# Mutational analysis of an antibody Fv directed at a DUF3085 protein

The target is a DUF3085 domain-containing protein from Pseudomonadota, possibly represented here by a single domain. Its site comprises a glutamate-rich stretch of strands, the adjoining loops and a helix presenting two aromatic side chains.

Target sequence: MHPVIHFRSRLLEVSAEPENPINPIRGSSLLDWLRVRVGDSMVLSEPDPEDWGWASEAECQGRSYLVGAYAEEEVDGNHTWMLQIEKERSFWERLLGRHAMHDDDPCFVRLHALIAAEPRFTDVVVEREP

Starting Fv: VH: QVQLQESGPGLVKPSETLSLTCTVSGFSVNNHDYHWVRQAPGKGLEWLGVIDTGGRTEYNTPFTSRLTISVDTSKNQFSLKLSSVTAADTAVYYCARSFFMTLAHWGQGTLVTVSS VL: EIVLTQSPDFQSVTPKEKVTITCRASQSVGNSFHWYQQKPDQSPKLLIKHATSLHSGIPSRFSGSGSGTDFTLTINSLEAEDAATYYCQQFLTLPLTFGQGTKLEIK

Modelled complex:
């Protein structure tokens, strides 16, 4: 189970994003927006394209994460954004069911706080996915 | 951007210990799983072992008595020691980082020749 | 230990042809399976992850299919730069294992 943050925004310049050569899916501008704002407590890599969106690697408090983003177009020029955050676990941790990601995870808390603090991001909802 | 670089002697005498170091840049060495893979000249890829974020190691069965993988967090390095080498251990040795069990980042490889 | 058997061991092909390489696992690995490309004197390069997902920066002429025990790498219109050895790999269980490799040469 991992969290997904949903929100709506016009703030991010989706039309200026580099093209995703795998599938025409937007998302890199959210990862770039976060990357410049996370501060010293977290490192986010440059976004890489995926067949489902865009992804960055993150390091936070001795742990690594996949931070994925994608956007869906709305009729009014607004966008619905999804930001997913997955904690990496070693092969043995996954096999043994240890150190699963929880709601107080420091990477999640930091990224959620950045999203929630931006007043131009609206309808912020957190869901959990397998 | 993560980069991995192998270093160590290119020539090792039979019965001695092969010792290699992988220097990691861009990411902390203790935040991911790190692997050693080798390739004998003209042959395929052979997985040697892994060290995980908690320092746990697992070695491929033929190497369990001779192989040690360790980490030095102060230098952001991990290393391989293979004891009692023979000519059969002549190979290019690669270090690699896994992320969600995917080895997308490899060192350039270093040839180690076992010869008298 | 899960053994991966590739076919063919070697193939000589003409540019623009469609090429398929197969890999069979000795037991099911689901989609815990990758494809790598290795050019002479280079380290392995990830091509396809989780059997079907194209890795970042890999041309769309490459694709992967299959699950469980039978996997296929396809190069839809071969380019001269695709001359390399290709390896399949499973990661369901340790030890990680690779196929024996398939060498492609371009005529």
């Amino acid at each position: 189970m991992h969290p997904v943050i949903h929100f709506r925004s016009r703030l991010l310049e989706v039309s200026a994003e580099p093209e995703n050569p795998i599938n025409p899916i937007r998302g890199s501008s959210l990862l770039d927006w976060l990357r410049v704002r996370v501060g010293d407590s977290m490192v986010l890599s440059e976004p890489d394209p995926e067949d489902w969106g865009w992804a960055s690697e993150a390091e936070c408090q001795g742990r690594s994460y996949l931070v994925g983003a994608y956007a869906e177009e709305e009729v009014d020029g607004n966008h619905t954004w999804m930001l997913q955050i997955e904690k990496e676990r070693s092969f043995w941790e996954r096999l043994l069911g240890r150190h699963a990601m929880h709601d107080d995870d420091p990477c999640f808390v930091r990224l959620h706080a950045l999203i929630a603090a931006e007043p131009r991001f609206t309808d912020v909802v957190v869901e959990r996915e397998p | 951007q993560v980069q991995l670089q192998e270093s160590g002697p290119g020539l090792v005498k039979p019965s001695e210990t092969l010792s290699l170091t992988c220097t990691v840049s861009g990411f902390s060495v203790n935040n991911h799983d790190y692997h050693w893979v080798r390739q004998a000249p003209g042959k395929g890829l052979e997985w040697l072992g892994v060290i995980d974020t908690g320092g746990r190691t697992e070695y491929n069965t033929p190497f369990t008595s001779r192989l040690t993988i360790s980490v030095d967090t102060s230098k952001n390095q991990f290393s391989l020691k293979l004891s009692s080498v023979t000519a059969a251990d002549t190979a290019v040795y690669y270090c690699a980082r896994s992320f969600f069990m995917t080895l997308a980042h490899w060192g350039q490889g270093t040839l180690v020749t076992v010869s008298s | 230990e899960i053994v991966l058997t590739q076919s063919p061991d070697f193939q000589s092909v003409t540019p623009k042809e469609k090429v398929t390489i197969t890999c069979r696992a000795s037991q099911s690995v689901g989609n815990s399976f990758h494809w790598y490309q290795q050019k002479p004197d280079q380290s392995p390069k990830l091509l396809i992850k989780h059997a079907t997902s194209l890795h970042s920066g890999i041309p769309s002429r490459f694709s992967g299919s299959g699950s469980g025990t039978d996997f296929t790498l396809t190069i839809n219109s071969l380019e001269a730069e695709d001359a390399a050895t290709y390896y399949c790999q499973q990661f369901l269980t340790l030890p990680l294992t690779f196929g024996q490799g398939t060498k492609l040469e371009i005529k």

Residues are numbered sequentially along each chain, not by an antibody convention. All structures and binding outcomes are computational predictions rather than measurements.

In the starting model, heavy CDR-H1 and CDR-H3 lie across the strands, heavy CDR-H2 and light CDR-L3 meet the helix carrying target Phe91 and Trp92, and light CDR-L2 faces an acidic loop. Each round mutates the baseline, meaning the best design so far, and is compared with it.

## 1. Heavy Met101Gln

With heavy Met101Gln, predicted binding improves over the baseline. In this CDR-H3 position, methionine rests against target Phe91, whereas glutamine reaches target Arg94 as well. A polar amide plausibly suits the neighbourhood of an arginine while retaining enough length to meet the ring. Among the accompanying shifts, heavy Asp33 gains a hydrogen bond to the backbone of target Phe91, and heavy Asp52 loses one to target Ser90. The mutation is carried forward.

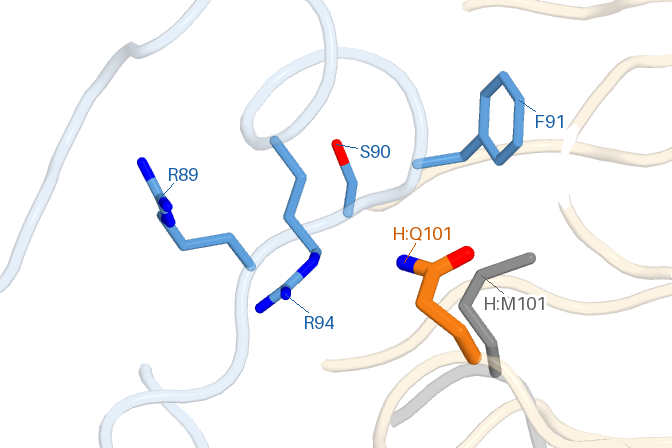
Heavy Met101Gln, with the old side chain in gray, the new one in orange and target Arg89, Ser90, Phe91 and Arg94 in blue. Each close-up shows one of several predicted models, with close polar atoms joined by dashes; a bond that most other predictions lack is treated as absent in the text.

## 2. Heavy Phe27Val/Phe100Trp

Heavy Phe27Val/Phe100Trp is predicted to yield a far looser binder. In the baseline, heavy Phe27 of CDR-H1 lies against target Glu57 and Glu59, while heavy Phe100 of CDR-H3 nestles among target Tyr65, Leu66, Glu86, Lys87 and Glu88. The variant cannot be placed reliably, so its contacts are unknown. Valine may cover too little surface, or tryptophan may be too large, but the round cannot separate these effects. Neither mutation is kept.

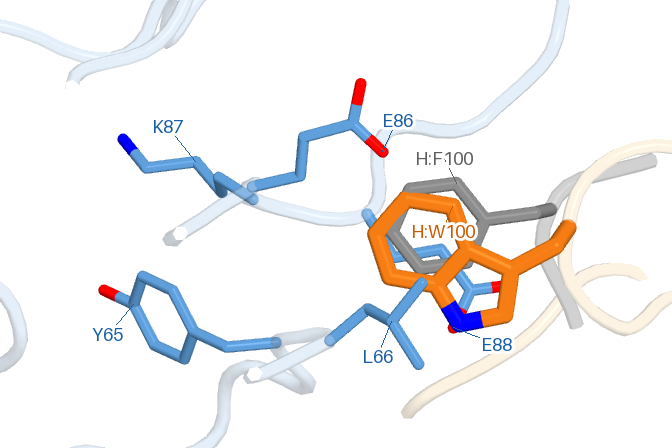
Heavy Phe100Trp beside target Tyr65, Leu66, Glu86, Lys87 and Glu88.

## 3. Heavy Asp33Gln

Next to the baseline, the heavy Asp33Gln variant is expected to bind about equally well. This CDR-H1 residue stays against target Ser90 but gives up its hydrogen bond to the backbone of target Phe91. Heavy His32 meanwhile switches its hydrogen bond from target Glu88 to Glu59. The negative charge and the backbone bond thus appear dispensable when the replacement is polar and flexible. The baseline retains aspartate.

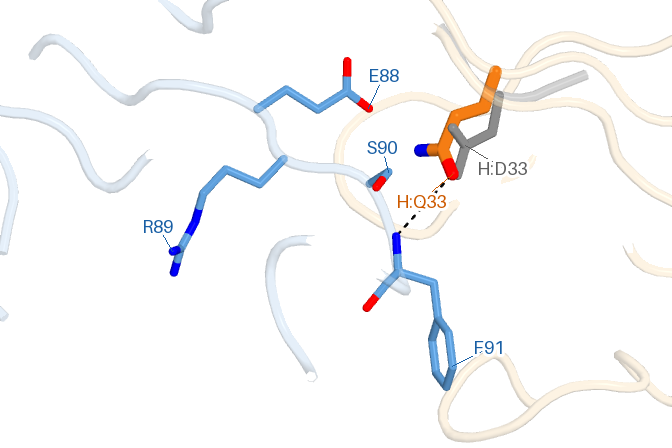
Heavy Asp33Gln with target Glu88, Arg89, Ser90 and Phe91.

## 4. Heavy Asp33Tyr/light Leu92Trp

Judged against the baseline, heavy Asp33Tyr/light Leu92Trp confers greatly diminished predicted binding. The tyrosine contacts target Glu88 and Ser90 without bonding to the backbone of target Phe91, and heavy His32 loses its bond to target Glu88. In CDR-L3, the leucine only grazes target Phe91, whereas the tryptophan makes a backbone hydrogen bond to target Arg94. Added aromatic bulk may disturb the fit, although neither mutation can be blamed individually. Both are discarded.

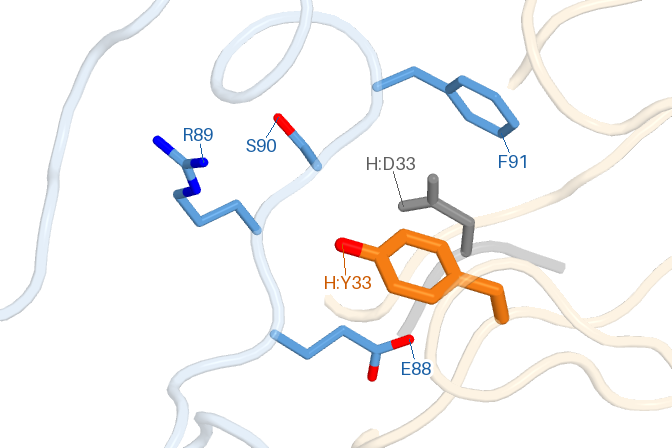
Heavy Asp33Tyr alongside target Glu88 to Phe91.

## 5. Heavy Asn30Thr/Gln101Gly

For heavy Asn30Thr/Gln101Gly, the prediction is worse binding. Heavy Asn30 in CDR-H1 has no persistent contact, and threonine merely brushes target Gly62. Glycine removes the side chain that meets target Phe91 and Arg94, and may also make CDR-H3 more flexible. That loss is the more plausible cause, though it is not tested alone. The baseline stands.

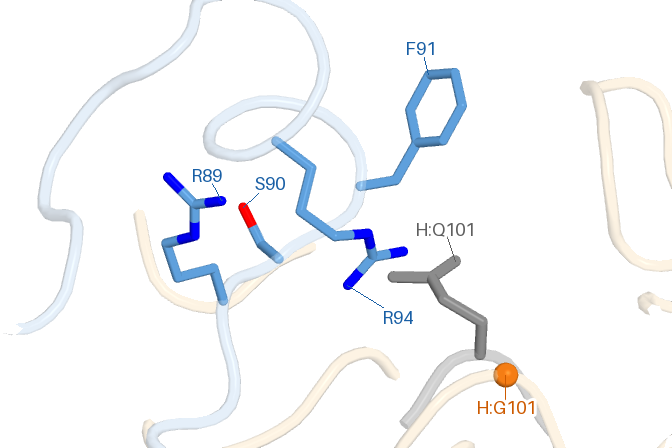
Heavy Gln101Gly near target Arg89, Ser90, Phe91 and Arg94.

## 6. Heavy Phe100Gln/Gln101Phe

Under heavy Phe100Gln/Gln101Phe, the interface is expected to become much weaker. The exchange takes the CDR-H3 ring from its seat by target Leu66 and Glu86 and moves it to the position facing target Phe91 and Arg94. No dependable arrangement of the complex emerges, so new contacts cannot be assigned. Because the loop's composition is unchanged, the order of its side chains appears to matter. The exchange is not adopted.

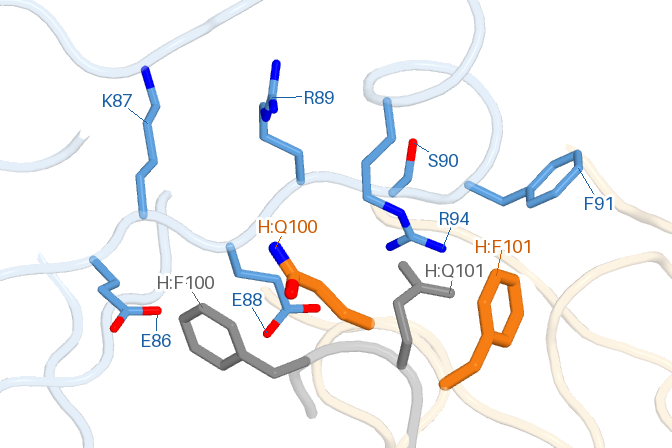
Heavy Phe100Gln/Gln101Phe with target Glu86 to Phe91 and Arg94.

## 7. Light Ser56Met/Thr93Tyr

With light Ser56Met/Thr93Tyr, computed binding deteriorates relative to the baseline. In CDR-L2, serine touches target Asp48 and hydrogen-bonds to the backbone of target Pro49; methionine touches both but has no hydroxyl to donate. In CDR-L3, tyrosine remains as marginal to target Phe91 as threonine. Heavy Val50, Asp52 and Glu58 also lose contact with target Trp92, so both the missing bond and a looser hold on the helix may contribute. Neither mutation is retained.

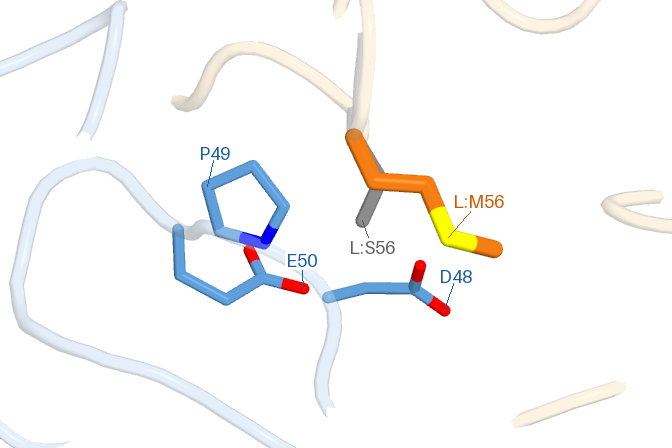
Light Ser56Met beside target Asp48, Pro49 and Glu50.

## 8. Heavy Thr53Tyr/Gln101Gly

Heavy Thr53Tyr/Gln101Gly yields a looser binder in the model. Where threonine in CDR-H2 skims target Ser90 and Glu93, tyrosine lies against both and against target Arg63, hydrogen-bonding to the two charged residues. Glycine, however, again forfeits the contacts with target Phe91 and Arg94, and residues of both chains withdraw from target Trp92. The parallel with round 5 implicates glycine but leaves the tyrosine's own effect unresolved. The baseline is unchanged.

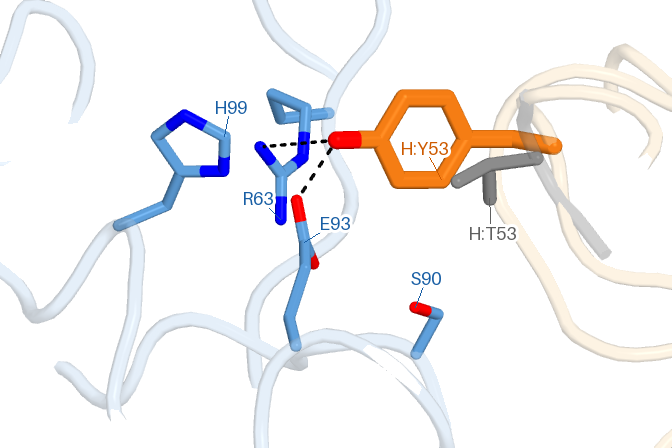
Heavy Thr53Tyr among target Arg63, Ser90, Glu93 and His99.

## 9. Heavy Asn31Leu/light Phe91Tyr

Compared with the baseline, the heavy Asn31Leu/light Phe91Tyr variant is predicted to bind better. In CDR-H1, asparagine hydrogen-bonds to target Glu59 and touches target Gly62; leucine gives up the bond but spreads across target Glu59, Gly62 and Arg63. In CDR-L3, light Phe91 contacts target Phe91, whereas tyrosine has no lasting partner. Leucine may profit from covering the aliphatic stems of charged residues, but the credit belongs to the pair. Both mutations enter the baseline.

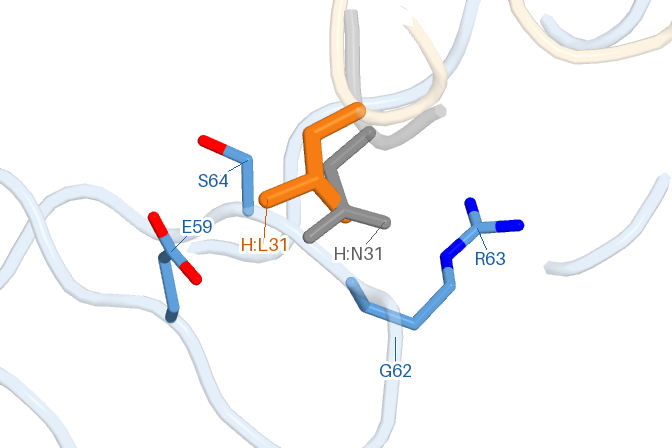
Heavy Asn31Leu with target Glu59, Gly62, Arg63 and Ser64.

## 10. Heavy Gly54Asp

Heavy Gly54Asp confers essentially no change in modelled binding. The CDR-H2 glycine has no stable contact, and aspartate brings a negative charge close to target Glu93. Heavy Asp52 loses some contact with target Ser90, and light Ser53 loses its hydrogen bond to target Asp51. Solvent may screen the repulsion at this position. Glycine is kept.

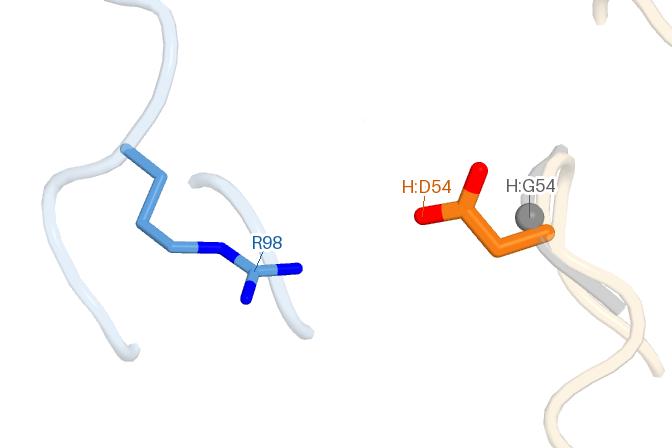
Heavy Gly54Asp shown with target Arg98.

## 11. Heavy Thr53Ile

For heavy Thr53Ile, the expectation is little or no change in binding. Like threonine, isoleucine makes only glancing contact with target Ser90 and Glu93, and it also just reaches target Arg63. Heavy Val50 regains contact with target Trp92. Exchanging one beta-branched residue for another apparently buries too little additional surface to matter here, and the mutation is not carried forward from this round.

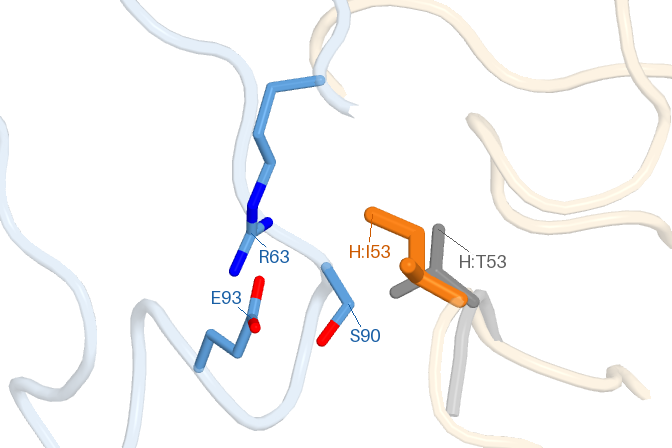
Heavy Thr53Ile near target Arg63, Ser90 and Glu93.

## 12. Heavy Tyr34Lys/Thr53Ile

Under heavy Tyr34Lys/Thr53Ile, the interface is predicted to become stronger. Isoleucine now settles against target Arg63, and the backbone of heavy Ser28 gains a hydrogen bond to target Glu59. Neither tyrosine nor lysine at heavy position 34, in CDR-H1, consistently touches the target. Since isoleucine alone is neutral in round 11, the gain appears to depend on lysine, by itself or in combination. An indirect adjustment of the loops is conceivable, but the contacts do not establish a mechanism. Both mutations join the baseline.

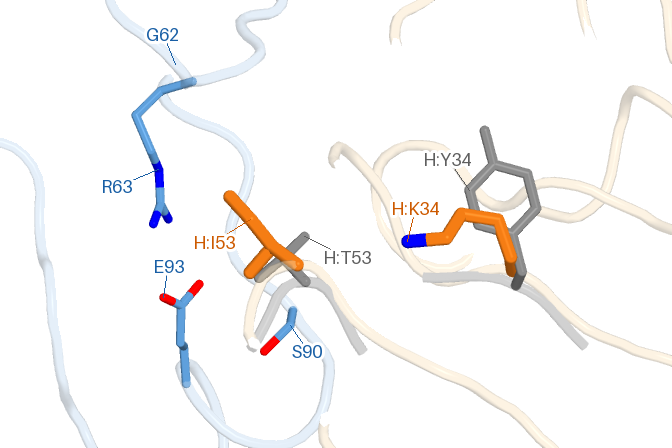
Heavy Tyr34Lys/Thr53Ile with target Gly62, Arg63, Ser90 and Glu93.

## 13. Heavy Phe100Arg/light Leu94Glu

With heavy Phe100Arg/light Leu94Glu, predicted binding falls below that of the baseline. Arginine keeps the contact with target Leu66 and the backbone hydrogen bond to target Glu88, and forms a salt bridge with target Glu86, but it lacks the ring's close fit along that strand. In CDR-L3, glutamate abandons the leucine's contacts with target Phe91 and Trp92. The new charge pair seemingly cannot repay the nonpolar contact lost across the two positions. Both mutations are set aside.

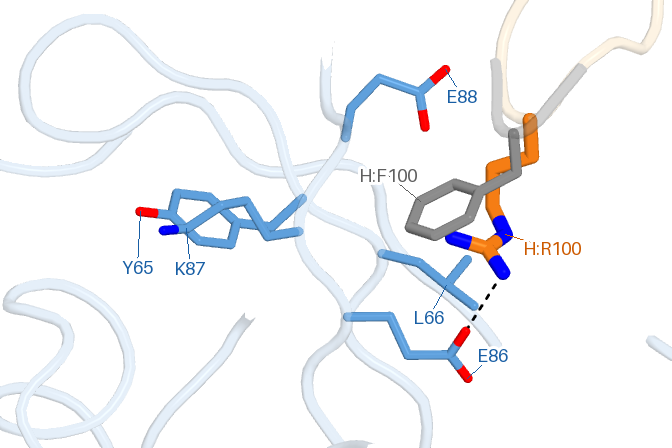
Heavy Phe100Arg among target Tyr65, Leu66, Glu86, Lys87 and Glu88.

## 14. Heavy Asp33Ile

Applied to the baseline, heavy Asp33Ile is computed to yield a far looser binder. Isoleucine still meets target Ser90, but its side chain cannot bond to the backbone of target Phe91. Heavy His32 and Phe99 lose their interactions with target Glu88, and heavy Ile53 leaves target Arg63. Glutamine loses the same backbone bond without penalty, so the likelier explanation is that a branched, nonpolar residue fits poorly beside this polar loop. Aspartate stays.

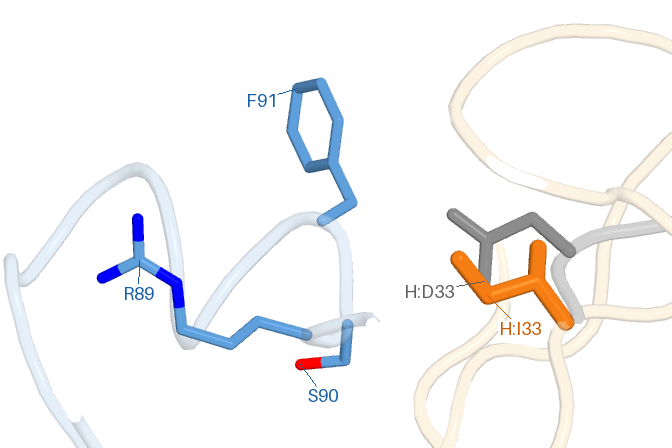
Heavy Asp33Ile beside target Arg89, Ser90 and Phe91.

## 15. Light Leu54Ile

Under light Leu54Ile, the modelled interface becomes neither appreciably stronger nor weaker. Both isomers at this CDR-L2 position rest against target Ile22, which suggests that this hydrophobic contact tolerates a change in branching. The baseline keeps leucine.

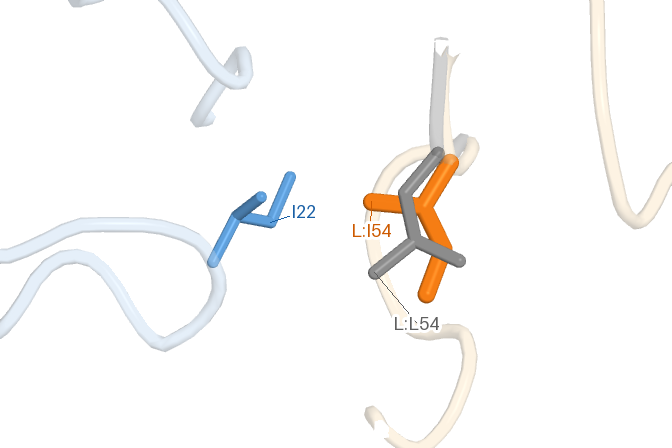
Light Leu54Ile with target Ile22.

## The resulting design

The best design is that of round 12, which combines heavy Asn31Leu/Tyr34Lys/Thr53Ile/Met101Gln with light Phe91Tyr. It is predicted to bind far better than the starting Fv, and its interface is modelled with confidence.

Final Fv: VH: QVQLQESGPGLVKPSETLSLTCTVSGFSVNLHDKHWVRQAPGKGLEWLGVIDIGGRTEYNTPFTSRLTISVDTSKNQFSLKLSSVTAADTAVYYCARSFFQTLAHWGQGTLVTVSS VL: EIVLTQSPDFQSVTPKEKVTITCRASQSVGNSFHWYQQKPDQSPKLLIKHATSLHSGIPSRFSGSGSGTDFTLTINSLEAEDAATYYCQQYLTLPLTFGQGTKLEIK

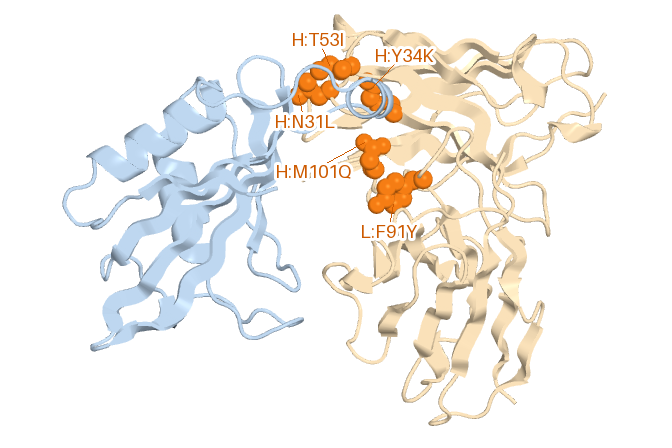
The whole final complex, with the target in pale blue, the Fv in pale orange and side chains that differ from the start as orange spheres.

## What the target asks of a binder

The predictions favor an aromatic centre, with heavy Phe99 and Phe100 on the strands around target Leu66 and Glu88, followed by a polar heavy Gln101 that reaches target Arg94 and bonds to the backbone of target Arg89. Heavy position 33 suits aspartate or glutamine. The favored design also places aliphatic residues at heavy positions 31 and 53, against target Arg63, and at light position 94, against target Phe91 and Trp92. Support for these three comes from paired mutations, and heavy Ile53 accompanies a gain only with heavy Lys34. Salt bridges from heavy Arg97 to target Glu57 and from light Lys49 to target Glu50 complete the interface, although neither is tested.

The clearest feature to avoid is a branched hydrophobic residue at heavy position 33. With less certain attribution, the predictions also disfavor tyrosine there, replacement of heavy Phe100, glycine at heavy position 101 and an acidic residue at light position 94. They favor preserving the close fit on the strands and helix over adding hydrogen bonds or salt bridges at its expense.